# Reading a minibinder's interface with a MarR family regulator

The starting design is a helical minibinder of 91 residues, set against a DNA-binding MarR family transcriptional regulator from Eubacteriales. Every structure and binding outcome here comes from prediction, with nothing measured in the lab.

Target sequence: MRQEEECCLACFVKIDKVYQKLCSQSVSEYGFTPNEIVVMMFLANSEGLKSASEIAQYRNISKGLIARSVDSLSEKGYLTADRDKNDRRLVRLQLTKKSEEIVERIRRCRKEFVEELHREIPEEDLKILHRTASIMNQNVESFLNKSSVKTDDLTG

Starting binder: SADERLPAEVVRLAREGSPEAVEEAAFLIWKYALYGGDAKVLREIARRLRRVPLSPASRQAFYNSLKRGMRAAHFGDPGYDDPDVRAYRDS

Co-folded model of the target and the binder:
Amino acid sequence: MRQEEECCLACFVKIDKVYQKLCSQSVSEYGFTPNEIVVMMFLANSEGLKSASEIAQYRNISKGLIARSVDSLSEKGYLTADRDKNDRRLVRLQLTKKSEEIVERIRRCRKEFVEELHREIPEEDLKILHRTASIMNQNVESFLNKSSVKTDDLTG
Amino acid sequence: SADERLPAEVVRLAREGSPEAVEEAAFLIWKYALYGGDAKVLREIARRLRRVPLSPASRQAFYNSLKRGMRAAHFGDPGYDDPDVRAYRDS
Repeated sequence: MRQEEECCLACFVKIDKVYQKLCSQSVSEYGFTPNEIVVMMFLANSEGLKSASEIAQYRNISKGLIARSVDSLSEKGYLTADRDKNDRRLVRLQLTKKSEEIVERIRRCRKEFVEELHREIPEEDLKILHRTASIMNQNVESFLNKSSVKTDDLTG
Repeated sequence: SADERLPAEVVRLAREGSPEAVEEAAFLIWKYALYGGDAKVLREIARRLRRVPLSPASRQAFYNSLKRGMRAAHFGDPGYDDPDVRAYRDS
């Protein structure tokens, strides 16, 4: 692998790390753990009521870590946990109004980060980036299918 | 606002159906998602696209953009699988 190609891969890792850090920092005064932020954003971006099991399945992290984050957020008043009327084993999660500022800050941080990341890139080049990224994603999906592992089953 | 107009514009381009129109619509979805797009808008696009007759290539291009957009909305989680985007894929 040439030095430029290796530096490109390092750049993708750095972009992701900076993105995650900046979004966490945008709400740092609240003292949320990374998993608490994951839970909040999953619920904010999902329709309907979701369970802790569904979050664990789609996030590829242990149910125990998700359950601790849910308990912490519920105790702090950021979500409610209600047992399903028809299935008492099922606990449905819903964000409270207290979560709205948190979600808004994280969304704004993401928007500002991407705007800065794309600064001075012409729209024509962004279209090329989109096309090449689509091809790379298809290649990654093909690789994962050959190894019998889907992206929703990957541990992060 | 752009958030309220995007589903209509994507559907218009999808129905036009040329490779250029499909590429433009897929790019608009991708850009919207990267700039902090609302997951509700992405779901609405998925729901509307189910009703548009699309070639297999066009269907895949929109699925790829919607899938990436929903993952970006969830901190880039590679495991996130949105039910409405899945329903679009399976339609």

The binder's second helix lays Phe27, Trp30 and Tyr35 along a largely helical stretch of the target, from Val114 to His130, with salt bridges alongside. Its third helix meets target Asn45, Ser46 and Glu47. Its fourth reaches target His130, Asn137 and Glu141, then places binder His74 against target Phe42 and Asn45. In the loop that follows, binder Phe75 rests on target Ile37, Met41 and Ile106.

Each trial mutates the best design so far and is compared with it. Mutations carry forward only when the variant improves on that design.

## Trial 1: Gly79→Asp

Gly79→Asp is predicted to weaken binding. The glycine sits in the loop after the fourth helix and only grazes target Tyr58. The variant has no reliable pose, so the cause is uncertain, but glycine allows backbone shapes that other residues resist, and the loop may depend on one.

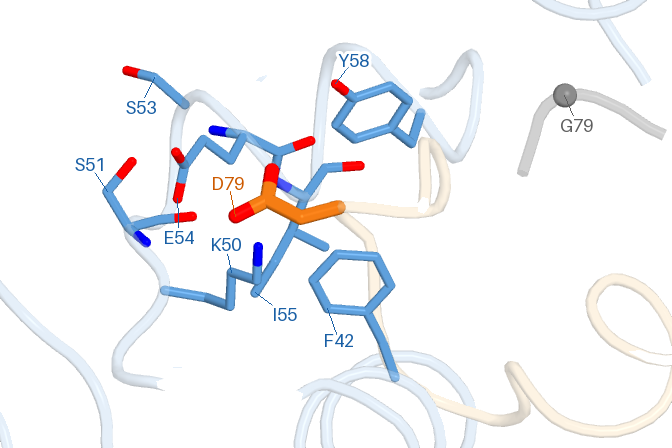
Gly79→Asp overlaid on the earlier pose near target Glu54 and Tyr58, with the old residue gray, the new side chain orange and target residues blue. Throughout, dashed lines are the polar contacts of just the one model drawn; only those that persist from model to model count as bonds in the text.

## Trial 2: Phe75→Pro

With Phe75→Pro, the modelled interaction gets weaker. The phenylalanine covers target Ile37, Met41 and Ile106, while the proline variant cannot be placed with confidence. Proline both removes a broad nonpolar surface and constrains the loop's backbone, and either could be responsible.

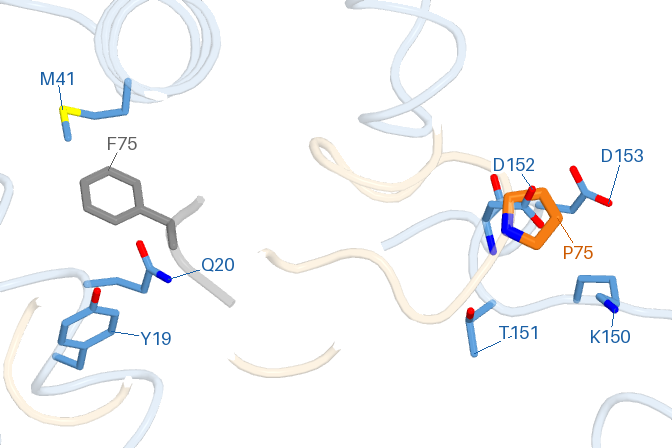
Phe75→Pro laid onto the earlier pose, near target Tyr19 and Met41.

## Trial 3: Phe27→Glu/Ala39→His

Phe27→Glu/Ala39→His underperforms badly in silico. Binder Phe27 lies against target Glu123, Leu126, Lys127 and His130, and Ala39, on the binder's third helix, touches target Asn45. No dependable pose emerges for the variant. Swapping a ring for a negative charge near target Glu123 looks costly, but the two mutations cannot be judged separately.

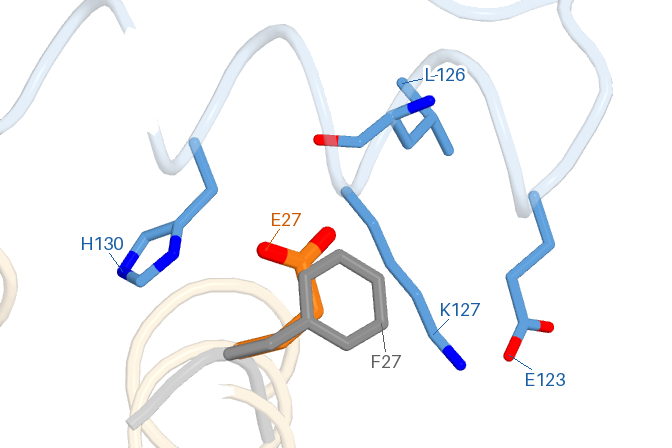
Phe27→Glu superimposed on the earlier pose, among target Glu123, Leu126, Lys127 and His130.

## Trial 4: Asp77→Ser

Asp77→Ser is predicted to boost binding greatly, and it is carried forward. The loop aspartate forms a salt bridge with target Arg59, whereas serine only brushes that residue and target Tyr58. Elsewhere, binder Tyr80 gains contact with target Ser46, and binder Arg68 loses its hydrogen bond to target Ser134.

These contacts do not explain so large a gain. One possibility is that the salt bridge never repaid the cost of pulling a charged group away from water.

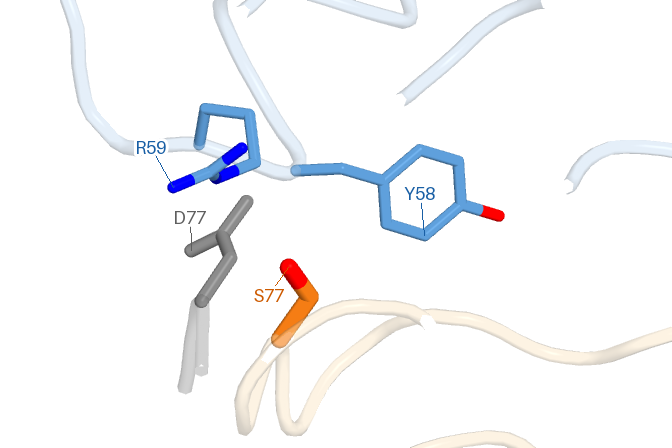
Asp77→Ser beside target Tyr58 and Arg59.

## Trial 5: Glu24→Leu/Ala33→Gly

The modelled interaction gets much weaker with Glu24→Leu/Ala33→Gly. Both positions lie on the binder's second helix, where Glu24 pairs with target Lys127, despite the like charge of target Glu123 nearby, and Ala33 makes a backbone hydrogen bond to target Arg110. The variant finds no convincing pose. Leucine cannot keep the salt bridge and glycine tends to loosen helices, so both may contribute.

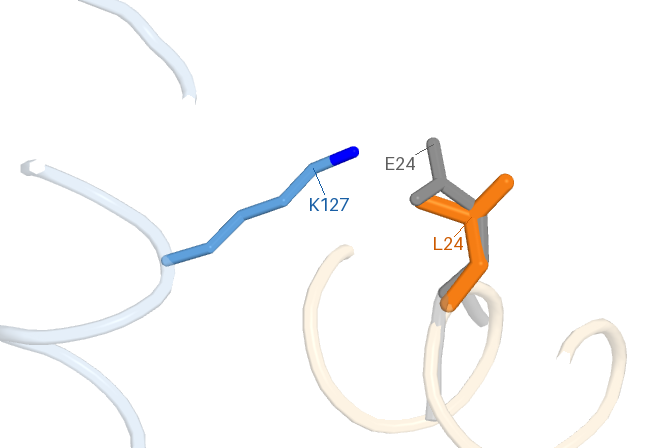
Glu24→Leu placed on the earlier pose, next to target Lys127.

## Trial 6: Arg43→Lys

Arg43→Lys is predicted to diminish binding sharply. From the third helix, the arginine hydrogen-bonds to the backbone of target Asn45 and forms a salt bridge with target Glu47. Lysine still touches Glu47 but makes neither bond, and binder Tyr80 loses contact with target Phe42 and Ser46. Positive charge alone seems insufficient: the site probably suits the reach and multiple hydrogen-bond donors of arginine.

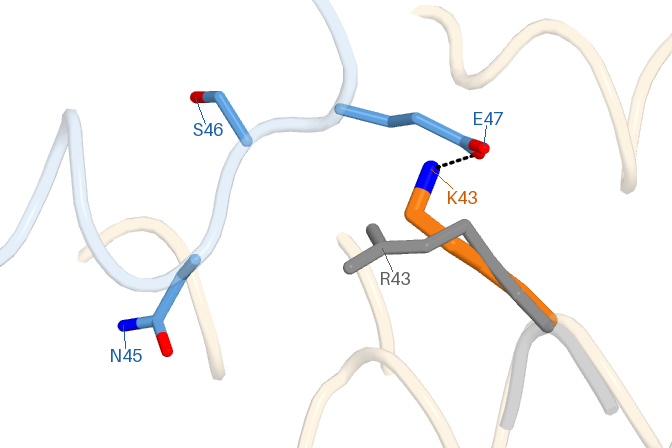
Arg43→Lys facing target Asn45, Ser46 and Glu47.

## Trial 7: Leu34→Val

Leu34→Val underperforms in silico. The leucine, on the second helix, leans on target Val114 and makes a backbone hydrogen bond to target Arg110. Valine hardly reaches either. It is shorter and branches next to the backbone, which helices tolerate less well, so it may be the wrong shape despite being similarly greasy.

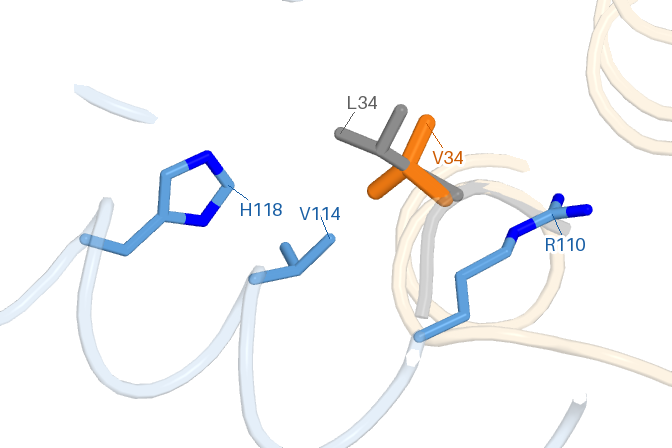
Leu34→Val near target Arg110, Val114 and His118.

## Trial 8: Arg71→Gln/Asp84→Ala

Arg71→Gln/Asp84→Ala is predicted to strengthen binding, and both mutations join Ser77 in the best design so far. On the fourth helix, Arg71 gives up a salt bridge with target Glu141, and the glutamine has no lasting contact in this model. Position 84, on the fifth helix, has no steady partner before or after.

Binder Arg47, however, gains a salt bridge with target Glu47. Asp84 sat near that glutamate in the starting design, so removing its charge may help, though neither mutation is tested alone.

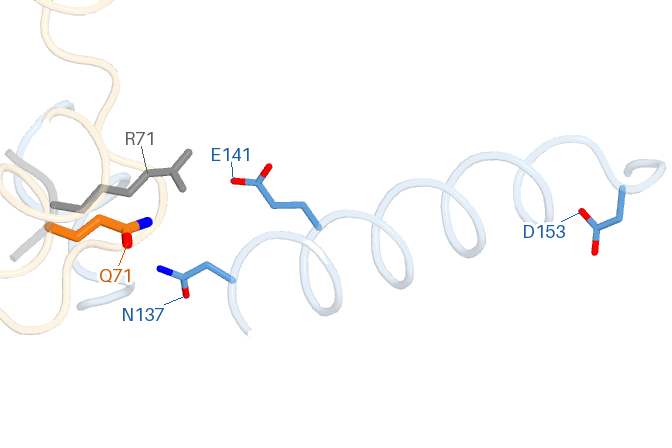
Arg71→Gln near target Asn137 and Glu141.

## Trial 9: Phe75→Tyr

Phe75→Tyr leaves predicted binding about the same, so phenylalanine stays. In the best design so far, this loop ring rests on target Tyr19. Tyrosine keeps that contact and adds target Met41 and Arg59, while binder Arg43 loses touch with target Ser46. Together with the proline result, this suggests that the ring matters and the hydroxyl is merely tolerated.

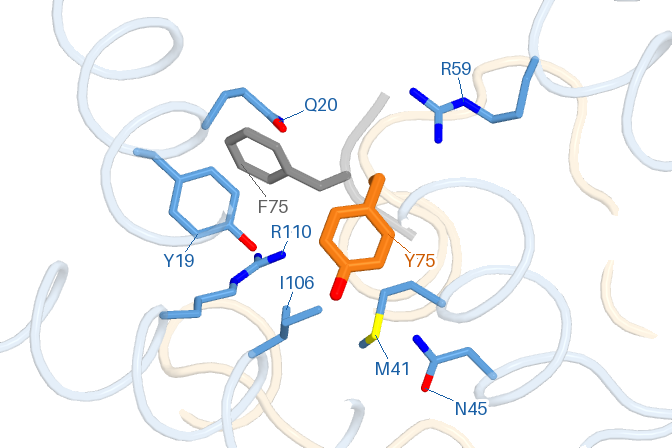
Phe75→Tyr among target Tyr19, Met41 and Arg59.

## Trial 10: Asp38→Leu/His74→Tyr

With Asp38→Leu/His74→Tyr, the modelled interaction gets far weaker. Binder Asp38, in the loop before the third helix, forms a salt bridge with target Arg107. Binder His74 nestles against target Phe42 and Asn45, hydrogen-bonding to the Asn45 backbone and to target Ser46. The variant has no trustworthy pose. Leucine cannot pair with a charge and tyrosine may be too long for the histidine's niche, but their shares of the loss are unknown.

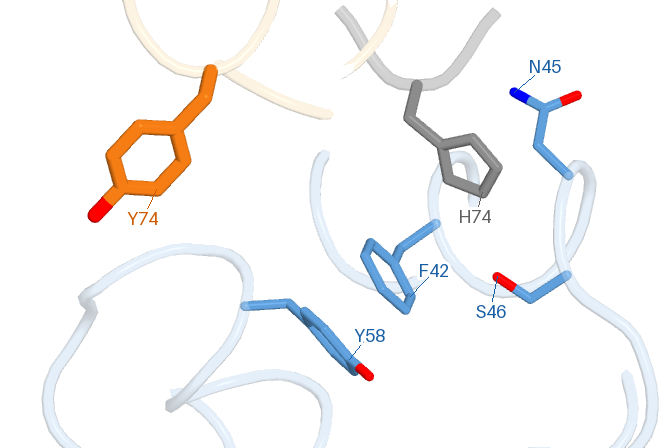
His74→Tyr overlaid on the earlier pose, near target Phe42, Asn45 and Ser46.

## Trial 11: Arg68→Leu

Arg68→Leu outperforms the best design so far in silico and is kept. By this stage the arginine, on the fourth helix, only lies against target Asn137, without its original hydrogen bonds. Leucine touches both Asn137 and target Ala133. Binder Ser65 also gains a hydrogen bond to target His130, while binder Ala33 loses its backbone bond to target Arg110. A compact nonpolar side chain plausibly fits this surface better than an unpaired charge.

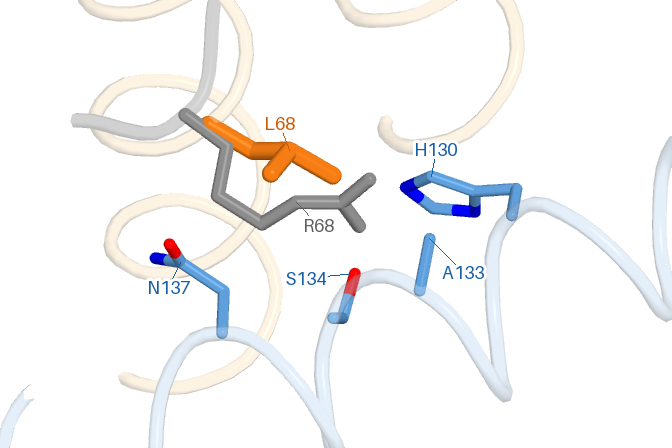
Arg68→Leu beside target His130, Ala133, Ser134 and Asn137.

## Trial 12: Ser65→Asn/Tyr80→Leu

Ser65→Asn/Tyr80→Leu is predicted to diminish binding. Both positions keep their partners: the asparagine on the fourth helix bonds to target His130, and the loop leucine touches target Phe42 and Tyr58. The losses appear elsewhere, as binder Tyr35, Asp38 and Leu68 stop packing against target Lys111, Arg107 and Ala133, respectively. The binder may sit a little differently, though neither mutation can be singled out.

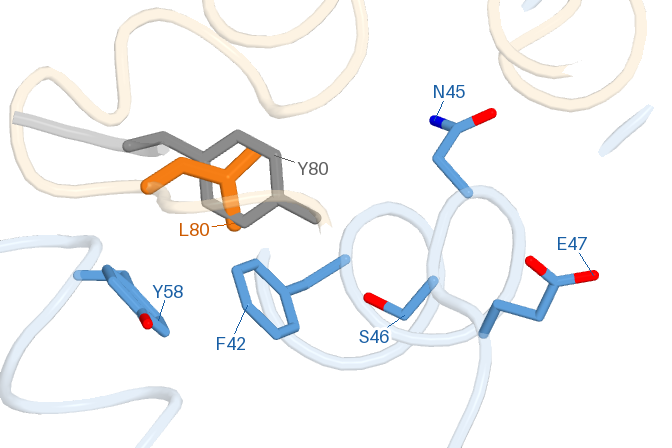
Tyr80→Leu near target Phe42 and Tyr58.

## Trial 13: Ala39→Tyr/Ala73→Val

The Ala39→Tyr/Ala73→Val variant underperforms in silico. Both alanines meet target Asn45, from the third and fourth helices. Tyrosine extends to target Ser46, and valine adds packing against Asn45 and a backbone hydrogen bond to target Arg110. Yet binder Leu34 loses its own bond to Arg110, and binder Tyr35 and Asp38 lose some packing. Extra bulk around target Asn45 may disturb the neighbouring fit.

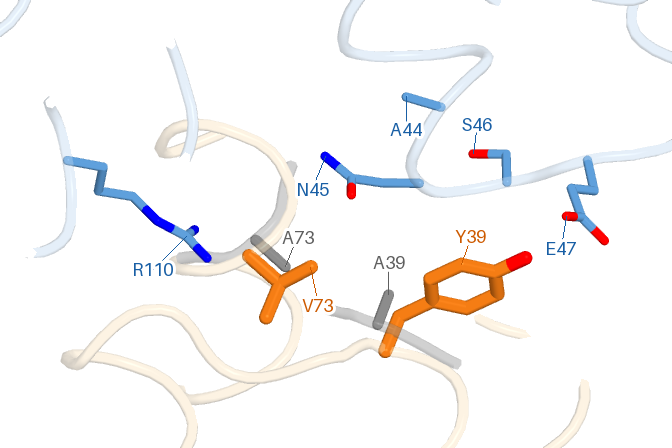
Ala39→Tyr/Ala73→Val around target Asn45, Ser46 and Arg110.

## Trial 14: Tyr35→Phe

Tyr35→Phe is predicted to weaken binding. The ring on the second helix still lies against target Val114, Glu115 and His118, trading target Lys111 for Leu126, but without the hydroxyl the hydrogen bond to His118 disappears. Binder Asp38 also loses its salt bridge with target Arg107. The hydroxyl probably helps hold this part of the binder in position.

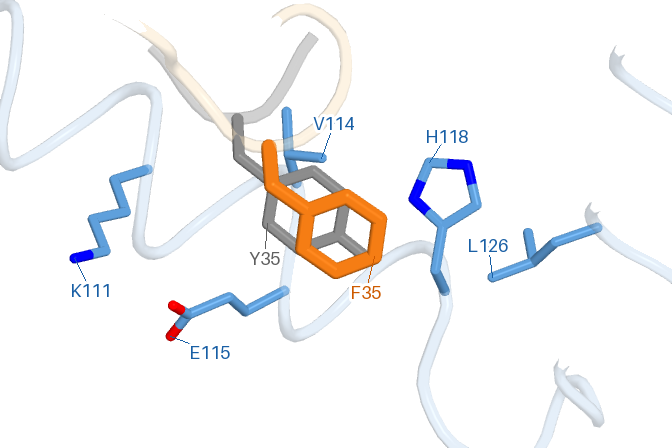
Tyr35→Phe among target Val114, Glu115, His118 and Leu126.

## Trial 15: Asp82→Tyr

Asp82→Tyr makes the modelled interaction much weaker. The loop aspartate sits near the like charge of target Glu47, and tyrosine removes that apparent repulsion without finding a steady partner. Binder His74 loses its hydrogen bond to target Ser46, but the contacts leave the size of the drop largely unexplained.

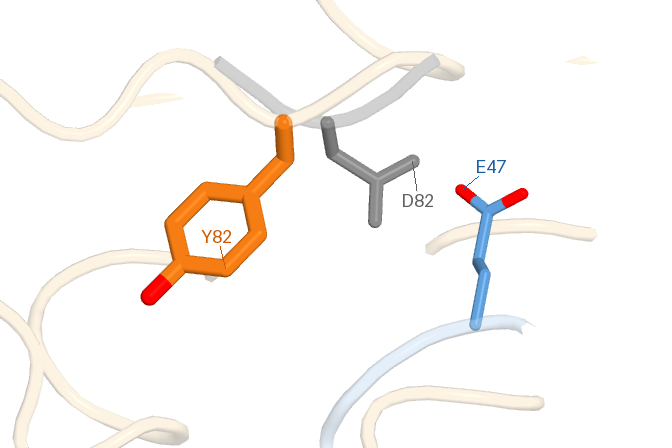
Asp82→Tyr near target Glu47.

## Trial 16: Tyr80→Phe

Tyr80→Phe performs about equally in silico, and tyrosine is retained. Either ring rests on target Phe42 and Tyr58. Elsewhere, binder Asn64 picks up target Gln138 and binder Tyr35 lets go of target Lys111. This is the same chemical change as at position 35, but here the hydroxyl has no hydrogen bond to the target to lose, which may be why it is dispensable.

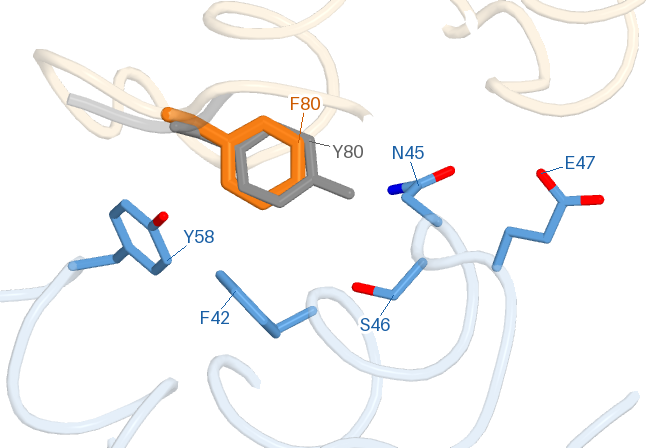
Tyr80→Phe beside target Phe42, Ser46 and Tyr58.

## Trial 17: Phe27→His

With Phe27→His, the modelled interaction gets weaker. Histidine keeps the second helix in touch with target Leu126 and Lys127 and hydrogen-bonds to target Glu123, but no longer covers target His130. Binder Lys31 also gains a salt bridge with Glu123. The new polar contacts apparently fail to replace the larger, more hydrophobic ring.

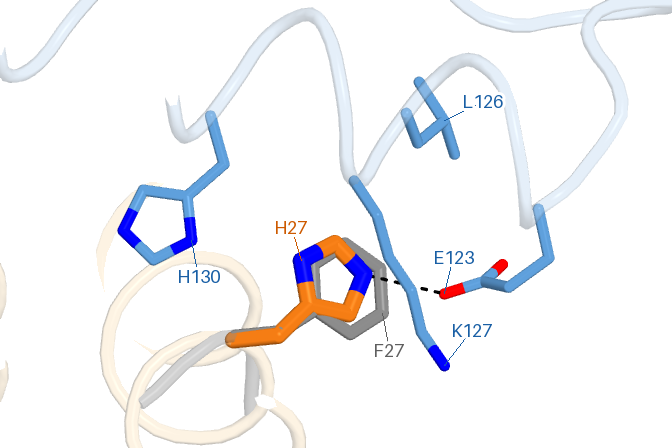
Phe27→His among target Glu123, Leu126, Lys127 and His130.

## The design with Arg68→Leu/Arg71→Gln/Asp77→Ser/Asp84→Ala

The best design overall comes from trial 11 and carries these four mutations. It far outperforms the start in silico, and its interface is predicted with confidence. In this model, binder Gln71 hydrogen-bonds to target Asn137 and Glu141, and binder Phe75 rests on target Met41.

Final sequence: SADERLPAEVVRLAREGSPEAVEEAAFLIWKYALYGGDAKVLREIARRLRRVPLSPASRQAFYNSLKLGMQAAHFGSPGYDDPAVRAYRDS

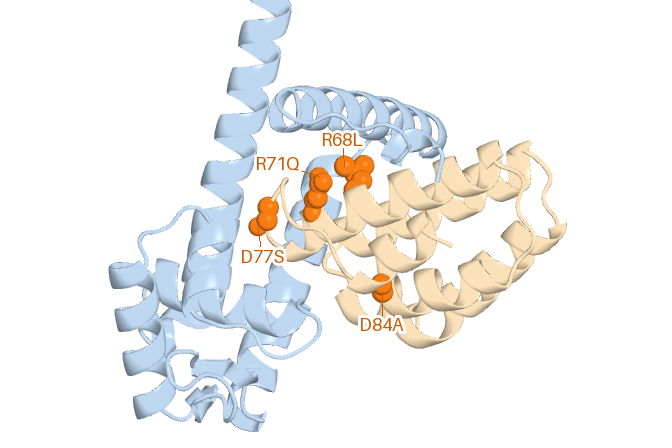
The whole final complex, with the target pale blue, the binder pale orange and side chains that differ from the start as orange spheres.

## What this target wants from a binder

Along the binder's second helix, the predictions favor substantial nonpolar side chains: phenylalanine at 27 against target Leu126 and His130, leucine at 34 against target Val114, and tyrosine at 35 with its hydroxyl bonded to target His118. On the third helix they favor arginine at 43, reaching the backbone of target Asn45. Loop positions 75 and 80 accept either phenylalanine or tyrosine.

Charge is favored selectively. Leucine at binder position 68 and serine at 77 do better than the charged originals, as does the Gln71/Ala84 pair, yet Asp82 does far better than tyrosine. Binder Glu24, Asp38 and His74 make polar contacts that look worth preserving, although each is changed only alongside another mutation.

The predictions argue against proline at binder position 75, aspartate at 79, a polar residue at 27, and enlarging 39 and 73 together. They also discourage the seemingly conservative swaps to valine at 34, phenylalanine at 35 and lysine at 43, where the target appears sensitive to a side chain's exact reach and hydrogen bonding.